A tyrosine in a loop near the end of the chain stands out at this site, with a phenylalanine two places along and an arginine-rich sheet nearby. The target was a type II toxin-antitoxin system toxin of the RelE/ParE family, from Gammaproteobacteria. All structures and binding outcomes here were computed, not measured.

Target sequence: MAKYRVTICRSARKELEQLDPMILERIFPKIEALAENPYPPGCLKIQGQKNLWRIRVGDYRVIYSVSEEEKWVDIIAVRHRSKAYRF

Starting 94-residue minibinder: SELERLYRRVERLRRKAEAGEASDAEIEDFDDLLIVLATRMTEEFEARGYAGAGLVREGARLLEALPDDPESRKRVIREALRLFREALEEAAAQ

The two are predicted to dock like this:
Amino acid sequence: MAKYRVTICRSARKELEQLDPMILERIFPKIEALAENPYPPGCLKIQGQKNLWRIRVGDYRVIYSVSEEEKWVDIIAVRHRSKAYRF
Amino acid sequence: SELERLYRRVERLRRKAEAGEASDAEIEDFDDLLIVLATRMTEEFEARGYAGAGLVREGARLLEALPDDPESRKRVIREALRLFREALEEAAAQ
Repeated sequence: MAKYRVTICRSARKELEQLDPMILERIFPKIEALAENPYPPGCLKIQGQKNLWRIRVGDYRVIYSVSEEEKWVDIIAVRHRSKAYRF
Repeated sequence: SELERLYRRVERLRRKAEAGEASDAEIEDFDDLLIVLATRMTEEFEARGYAGAGLVREGARLLEALPDDPESRKRVIREALRLFREALEEAAAQ
């Protein structure tokens, strides 16, 4: 139905370029699929901020923003769970 | 500004987590929002040429290489956030 334009910010692009090719093959199709549906099964809204979302792909998370007005998804970060800032 | 609101949310979550009062969901939000803050601070200060861009770069650098020790990690995260606050203050004074 409606398609969203998907962009990847510079820092997220760098993160993707550093991934093991096998991991990238799993992540990139999920990013591309956001153009058709930015709210796939398993997506979670990040509380306290407007229009921020995350999805998980294996041990990685993809953080993105959605503009419904502009039909635009911007990929902000791709991070491994082990790099979390946990206390 | 939107960056200031994001900063305050991240700082509130940090304080709550250090006090042992954050839920698991709040800890996950803290992790994600800290990344978003660093990314958006870097992009905005670079694009706008704001005073304080060097402080933002240093804060982001600290967050990219967090130590393994939990107490050291807390100190580094606090320092990065102090640098972001200082950068926001310098930009606002401009």

The binder's second helix lay across the target's sheet, while its first and fourth helices met the target's loop at Y85 and F87. Every swap was made in the binder and judged against the reference, the best design up to that point.

D32E, R40I and K74E together gave a predicted loss. Binder E32 kept the salt bridges to target R54 and R61 but no longer lay against I46 and I63. E74 gave up the lysine's contact with target F87, while position 40 was marginal either way. The reduced hydrophobic contact may explain the result.

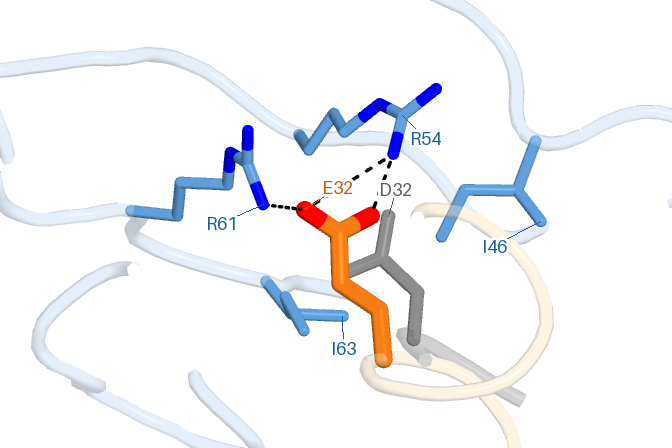
D32E beside target I46, R54, R61 and I63, with the old side chain gray, the new one orange and target residues blue. In every panel, a dashed line is a polar contact in that particular model; only those that persist from model to model count as bonds in the text.

E18V, I35Y and L66V left predicted binding about level. Binder V18 still met target F87, and V66 reached Y85. Y35 kept contact with target R79, added A77 and hydrogen-bonded to E15. Other contacts slipped, including binder T39 against target I76, perhaps cancelling the additions. The starting design remained the reference.

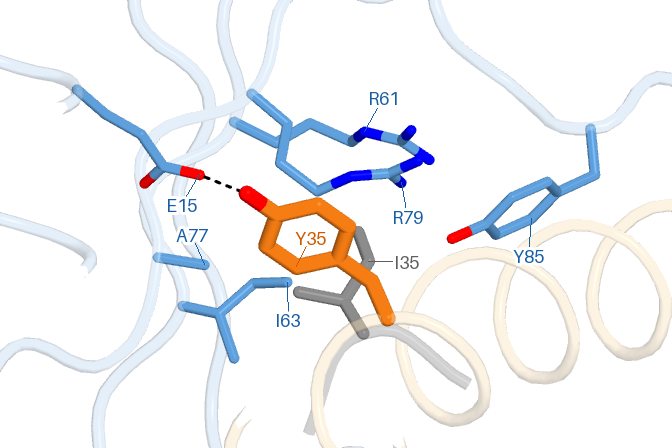
I35Y with target E15, A77 and R79.

The variant with D31N, D32S and T39V produced a predicted gain and became the reference. Where the aspartate had only grazed the target, N31 settled against A84 and Y85 and hydrogen-bonded to the Y85 backbone. S32 surrendered the salt bridges to target R54 and R61 but stayed against I46 and I63. V39, like the threonine, touched target I76. Neutral side chains may fit this partly hydrophobic stretch better, though the swaps' shares could not be separated here.

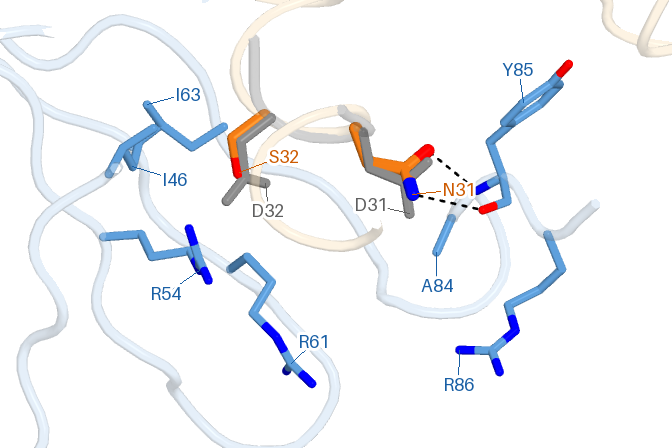
D32S and D31N among target I46, R54, R61, I63, A84 and Y85.

R73Q brought a predicted gain and was carried forward. In the fourth helix, both side chains rested on target Y85. The arginine's hydrogen bond to the target's R86 backbone was absent in this model, although Q73 made it in later ones. Removing a positive charge near a basic target plausibly helped.

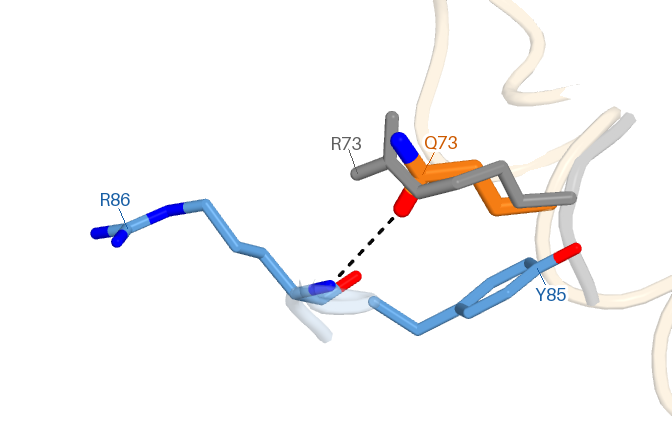
R73Q next to target Y85 and R86.

A predicted loss followed A17Y. The first-helix alanine had touched target F87, whereas the tyrosine found no lasting partner. Binder E18 also lost F87, and Q73 lost Y85. The ring was probably too bulky for this spot, despite new contacts elsewhere.

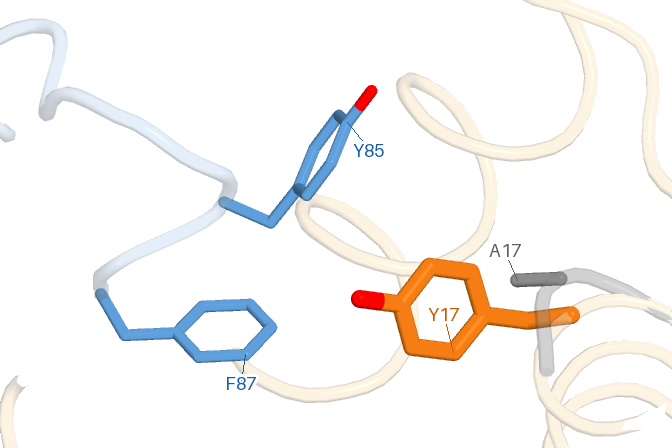
A17Y near target Y85 and F87.

T42V made little predicted difference and was not kept. Neither side chain engaged the target from this second-helix position, although a salt bridge appeared between binder E28 and target R56.

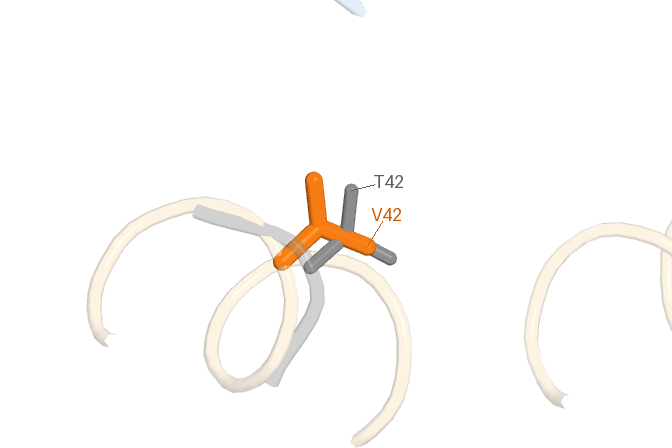
T42V, with no target residue close enough to draw.

With A53L came a predicted gain, and a new reference. This third-helix position stayed clear of the target before and after. The same E28 salt bridge appeared, but it had brought no benefit with T42V, so the contacts did not explain the result. Leucine may have steadied the binder's own fold.

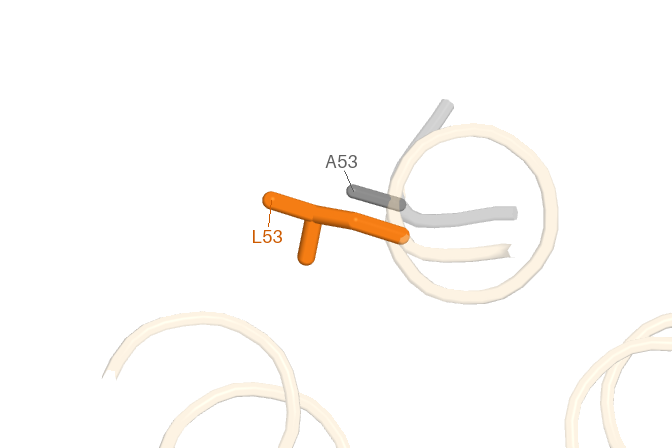
A53L, with no target residue within drawing range.

V39T, restoring the original threonine, registered a predicted loss. Both residues touched target I76, but threonine placed a hydroxyl where valine had a methyl. With the shape nearly unchanged, this suggested a preference for a nonpolar surface, and that T39V had contributed to the earlier gain.

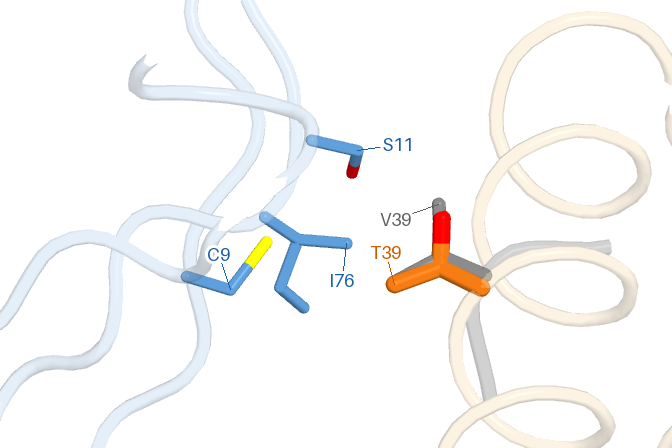
V39T beside target C9, S11 and I76.

Combining D29Q, S32A and L34E caused a large predicted loss. Binder Q29 kept the hydrogen bond to the target's Q47 backbone but lost the R54 salt bridge and the I46 contact. A32 retained target I46, losing I63 and the serine's hydrogen bond to R54. E34 set a charge against target Y85 in place of leucine. Any of these could have mattered.

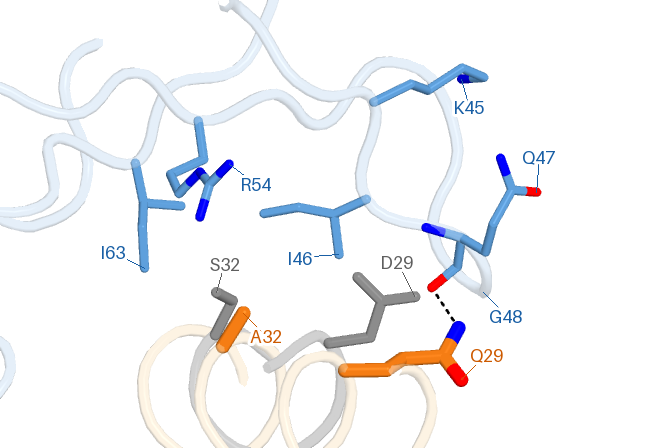
D29Q and S32A with target I46, Q47, R54 and I63.

For V39L, the predicted loss was large. Leucine still reached target I76, but binder V36 lost that contact, and the hydrogen bonds from binder S32 to target R54 and from Q73 to the R86 backbone disappeared. The longer side chain may have shifted the helix, so hydrophobicity alone seemed insufficient.

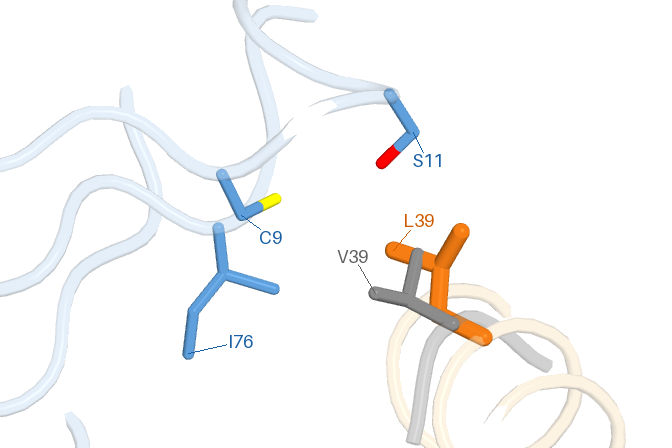
V39L alongside target C9, S11 and I76.

I35D led to a predicted loss. The aspartate stayed against target R79 and formed salt bridges with it and R61, while binder S32 lost its hydrogen bond to target R54. The new ion pairs apparently did not repay the cost of desolvating a carboxylate and removing isoleucine's nonpolar bulk.

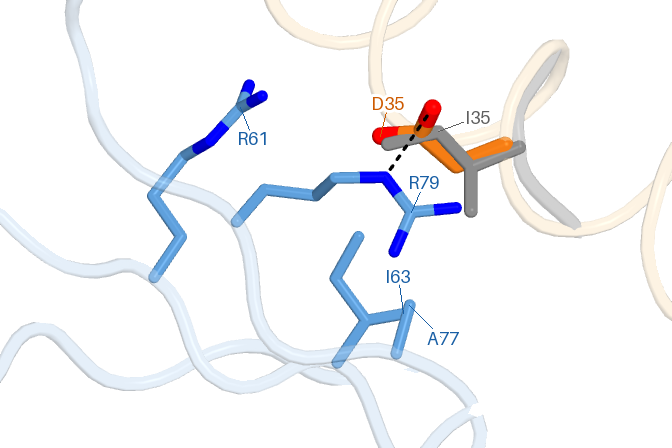
I35D with target R61 and R79.

D29A also came out as a predicted loss. Alanine touched target Q47 but lacked the aspartate's backbone hydrogen bond there, its I46 contact and its R54 salt bridge. Binder S32 let go of R54 too. The carboxylate probably organized this polar cluster, consistent with the variant containing D29Q.

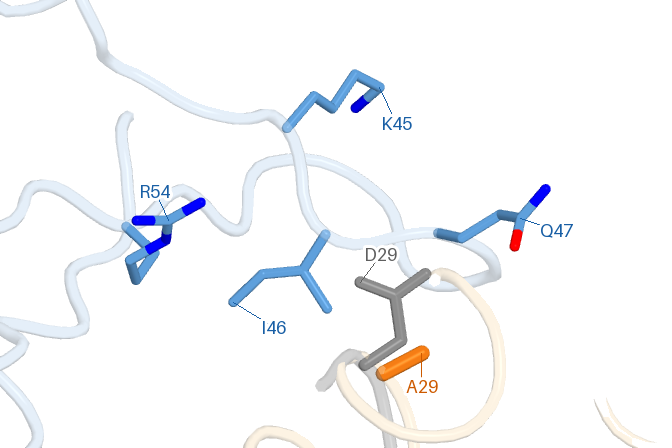
D29A near target I46, Q47 and R54.

R9E, N31I and I35P amounted to a large predicted loss. Binder position 9 remained peripheral. I31 touched target A84 and Y85 but could not offer a side-chain hydrogen bond. P35 met target A77 and R79, yet a mid-helix proline may have distorted the binder, whose E28 lost its salt bridges to target R54 and R56.

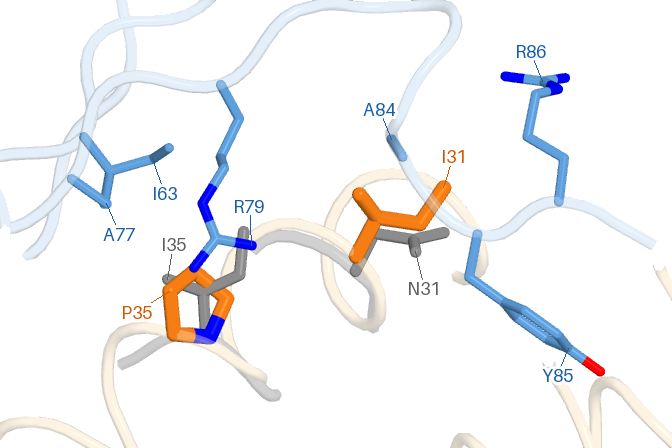
N31I and I35P with target A77, R79, A84 and Y85.

A large predicted loss accompanied E28K, N31D and L34E. Binder K28 replaced the salt bridges to target R54 and R56 with a backbone hydrogen bond, bringing positive charge toward those arginines. D31 paired with target R61 but lost the Y85 backbone bond. E34 hydrogen-bonded to target Y85 instead of covering it. Repulsion and a looser hold on the tyrosine were both plausible causes.

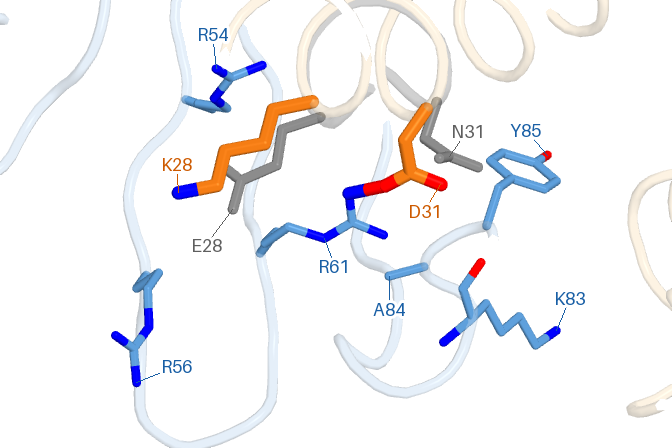
N31D and E28K among target R54, R56, R61 and Y85.

L34Y, I35K and E43D ended in a large predicted loss. Binder Y34 stayed on target Y85 and hydrogen-bonded to the K83 backbone, and K35 formed a salt bridge with target E15. Position 43 remained at the fringe. However, the lysine also lay against the like-charged target R79, and binder S32 lost its bond to R54, which may have outweighed the additions.

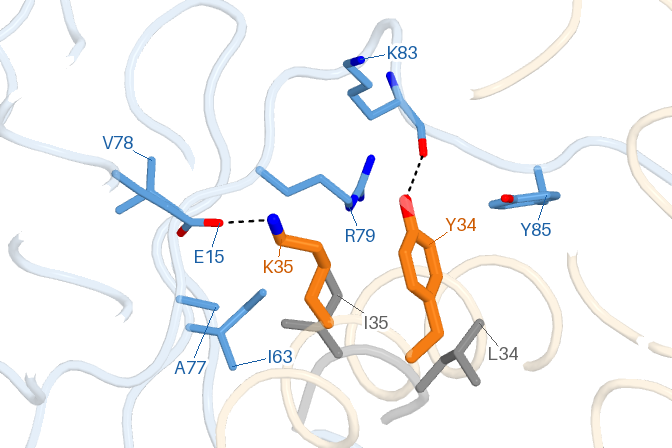
I35K and L34Y with target E15, R79, K83 and Y85.

The set E18Y, E43I and L63M likewise showed a large predicted loss. Binder Y18 preserved contact with target F87, and I43 lost only a faint brush with C9. In the third helix, L63 had both lain against target Y85 and made a backbone hydrogen bond to it. M63 did neither, making it a likely but untested culprit.

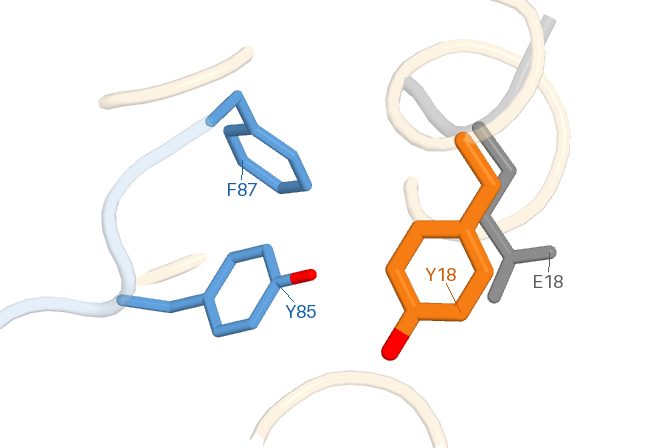
E18Y beside target Y85 and F87.

F30R alone incurred a large predicted loss. The phenylalanine had rested on target F87, whereas the arginine only skimmed Y85. Binder A17 and E18 lost F87 as well, suggesting that the ring had held together a hydrophobic seat for it that a flexible cation could not maintain.

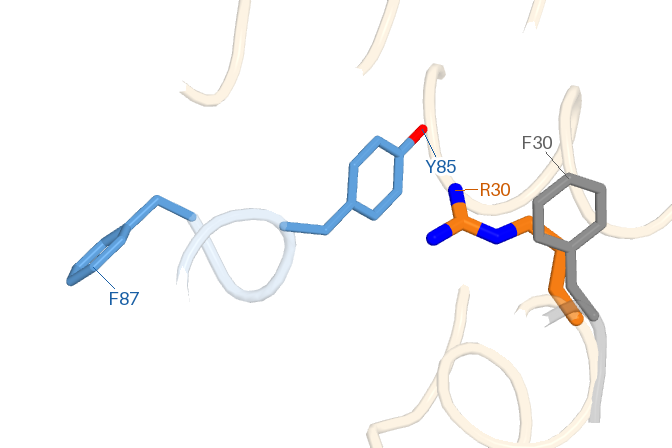
F30R next to target Y85 and F87.

Swapping in N31V, E46K and V76E yielded a large predicted loss. Binder V31 kept touching target Y85 but lost A84 and the backbone hydrogen bond. K46 turned a salt bridge with target R10 into a close pairing of like charges, and E76 lost valine's slight contact with target Y85. The first two changes seemed the likelier causes.

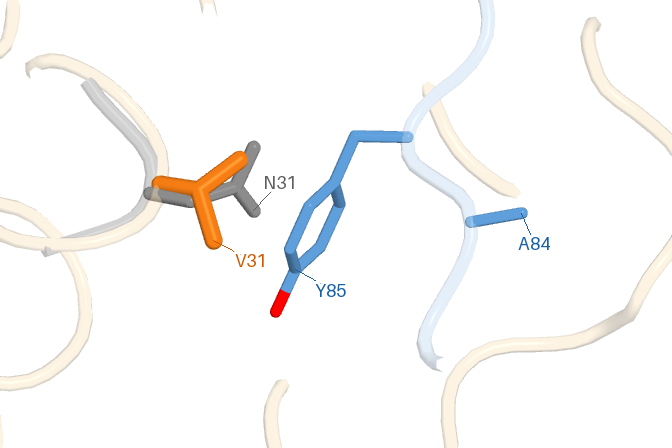
N31V with target A84 and Y85.

E43D left the prediction essentially unchanged and was not adopted. The glutamate had only brushed target C9, and the shorter aspartate made no lasting contact. This pointed toward L34Y or I35K as the source of the earlier loss involving E43D.

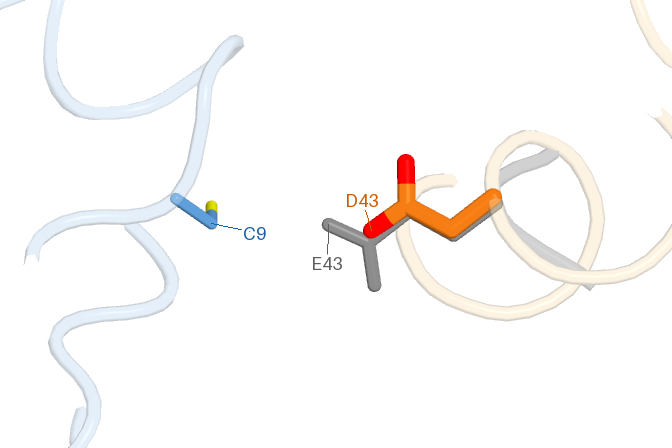
E43D near target C9.

The best design overall carried D31N, D32S, T39V, A53L and R73Q. It showed a large predicted gain over the start, with a confidently modelled interface.

Final sequence: SELERLYRRVERLRRKAEAGEASDAEIEDFNSLLIVLAVRMTEEFEARGYAGLGLVREGARLLEALPDDPESQKRVIREALRLFREALEEAAAQ

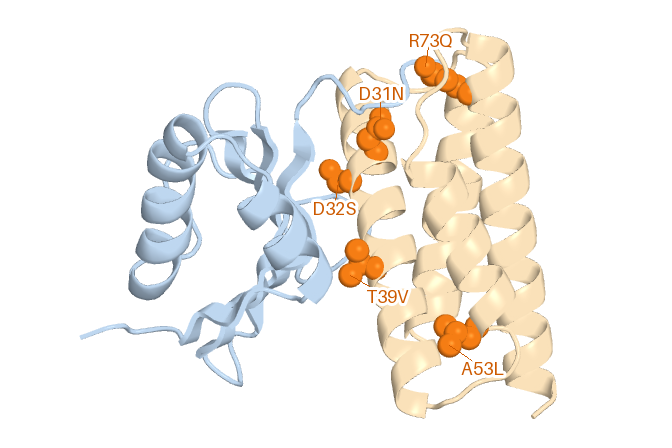
The final complex, with the target pale blue, the binder pale orange and side chains differing from the start as orange spheres.

The predictions favored a binder that enclosed the target's two aromatic loop residues. Target F87 suited phenylalanine at binder position 30 and a small alanine at 17. Target Y85 was surrounded by binder L34, L63, L66 and I77, with neutral amides at 31 and 73 bonding to the loop's backbone, though of these only position 73 was tested alone.

Along the sheet, the best model used compact nonpolar residues: V39 on target I76, V36 on L52 and I76, and I35 against R79, with a small S32 between I46, I63 and R54. Acidic side chains belonged at the edges, with binder E28 and D29 facing target R54, E28 also reaching R56, and E46 facing R10. Leucine was favored at binder 53, away from the interface, while 42 and 43 tolerated conservative swaps.

The predictions argued against extra bulk at binder 17 or 39, a hydroxyl at 39, arginine at 30, aspartate at 35 and removal of the carboxylate at 29. On evidence from combined swaps only, they also disfavored lysines facing target arginines, glutamate at 34 and proline within the second helix.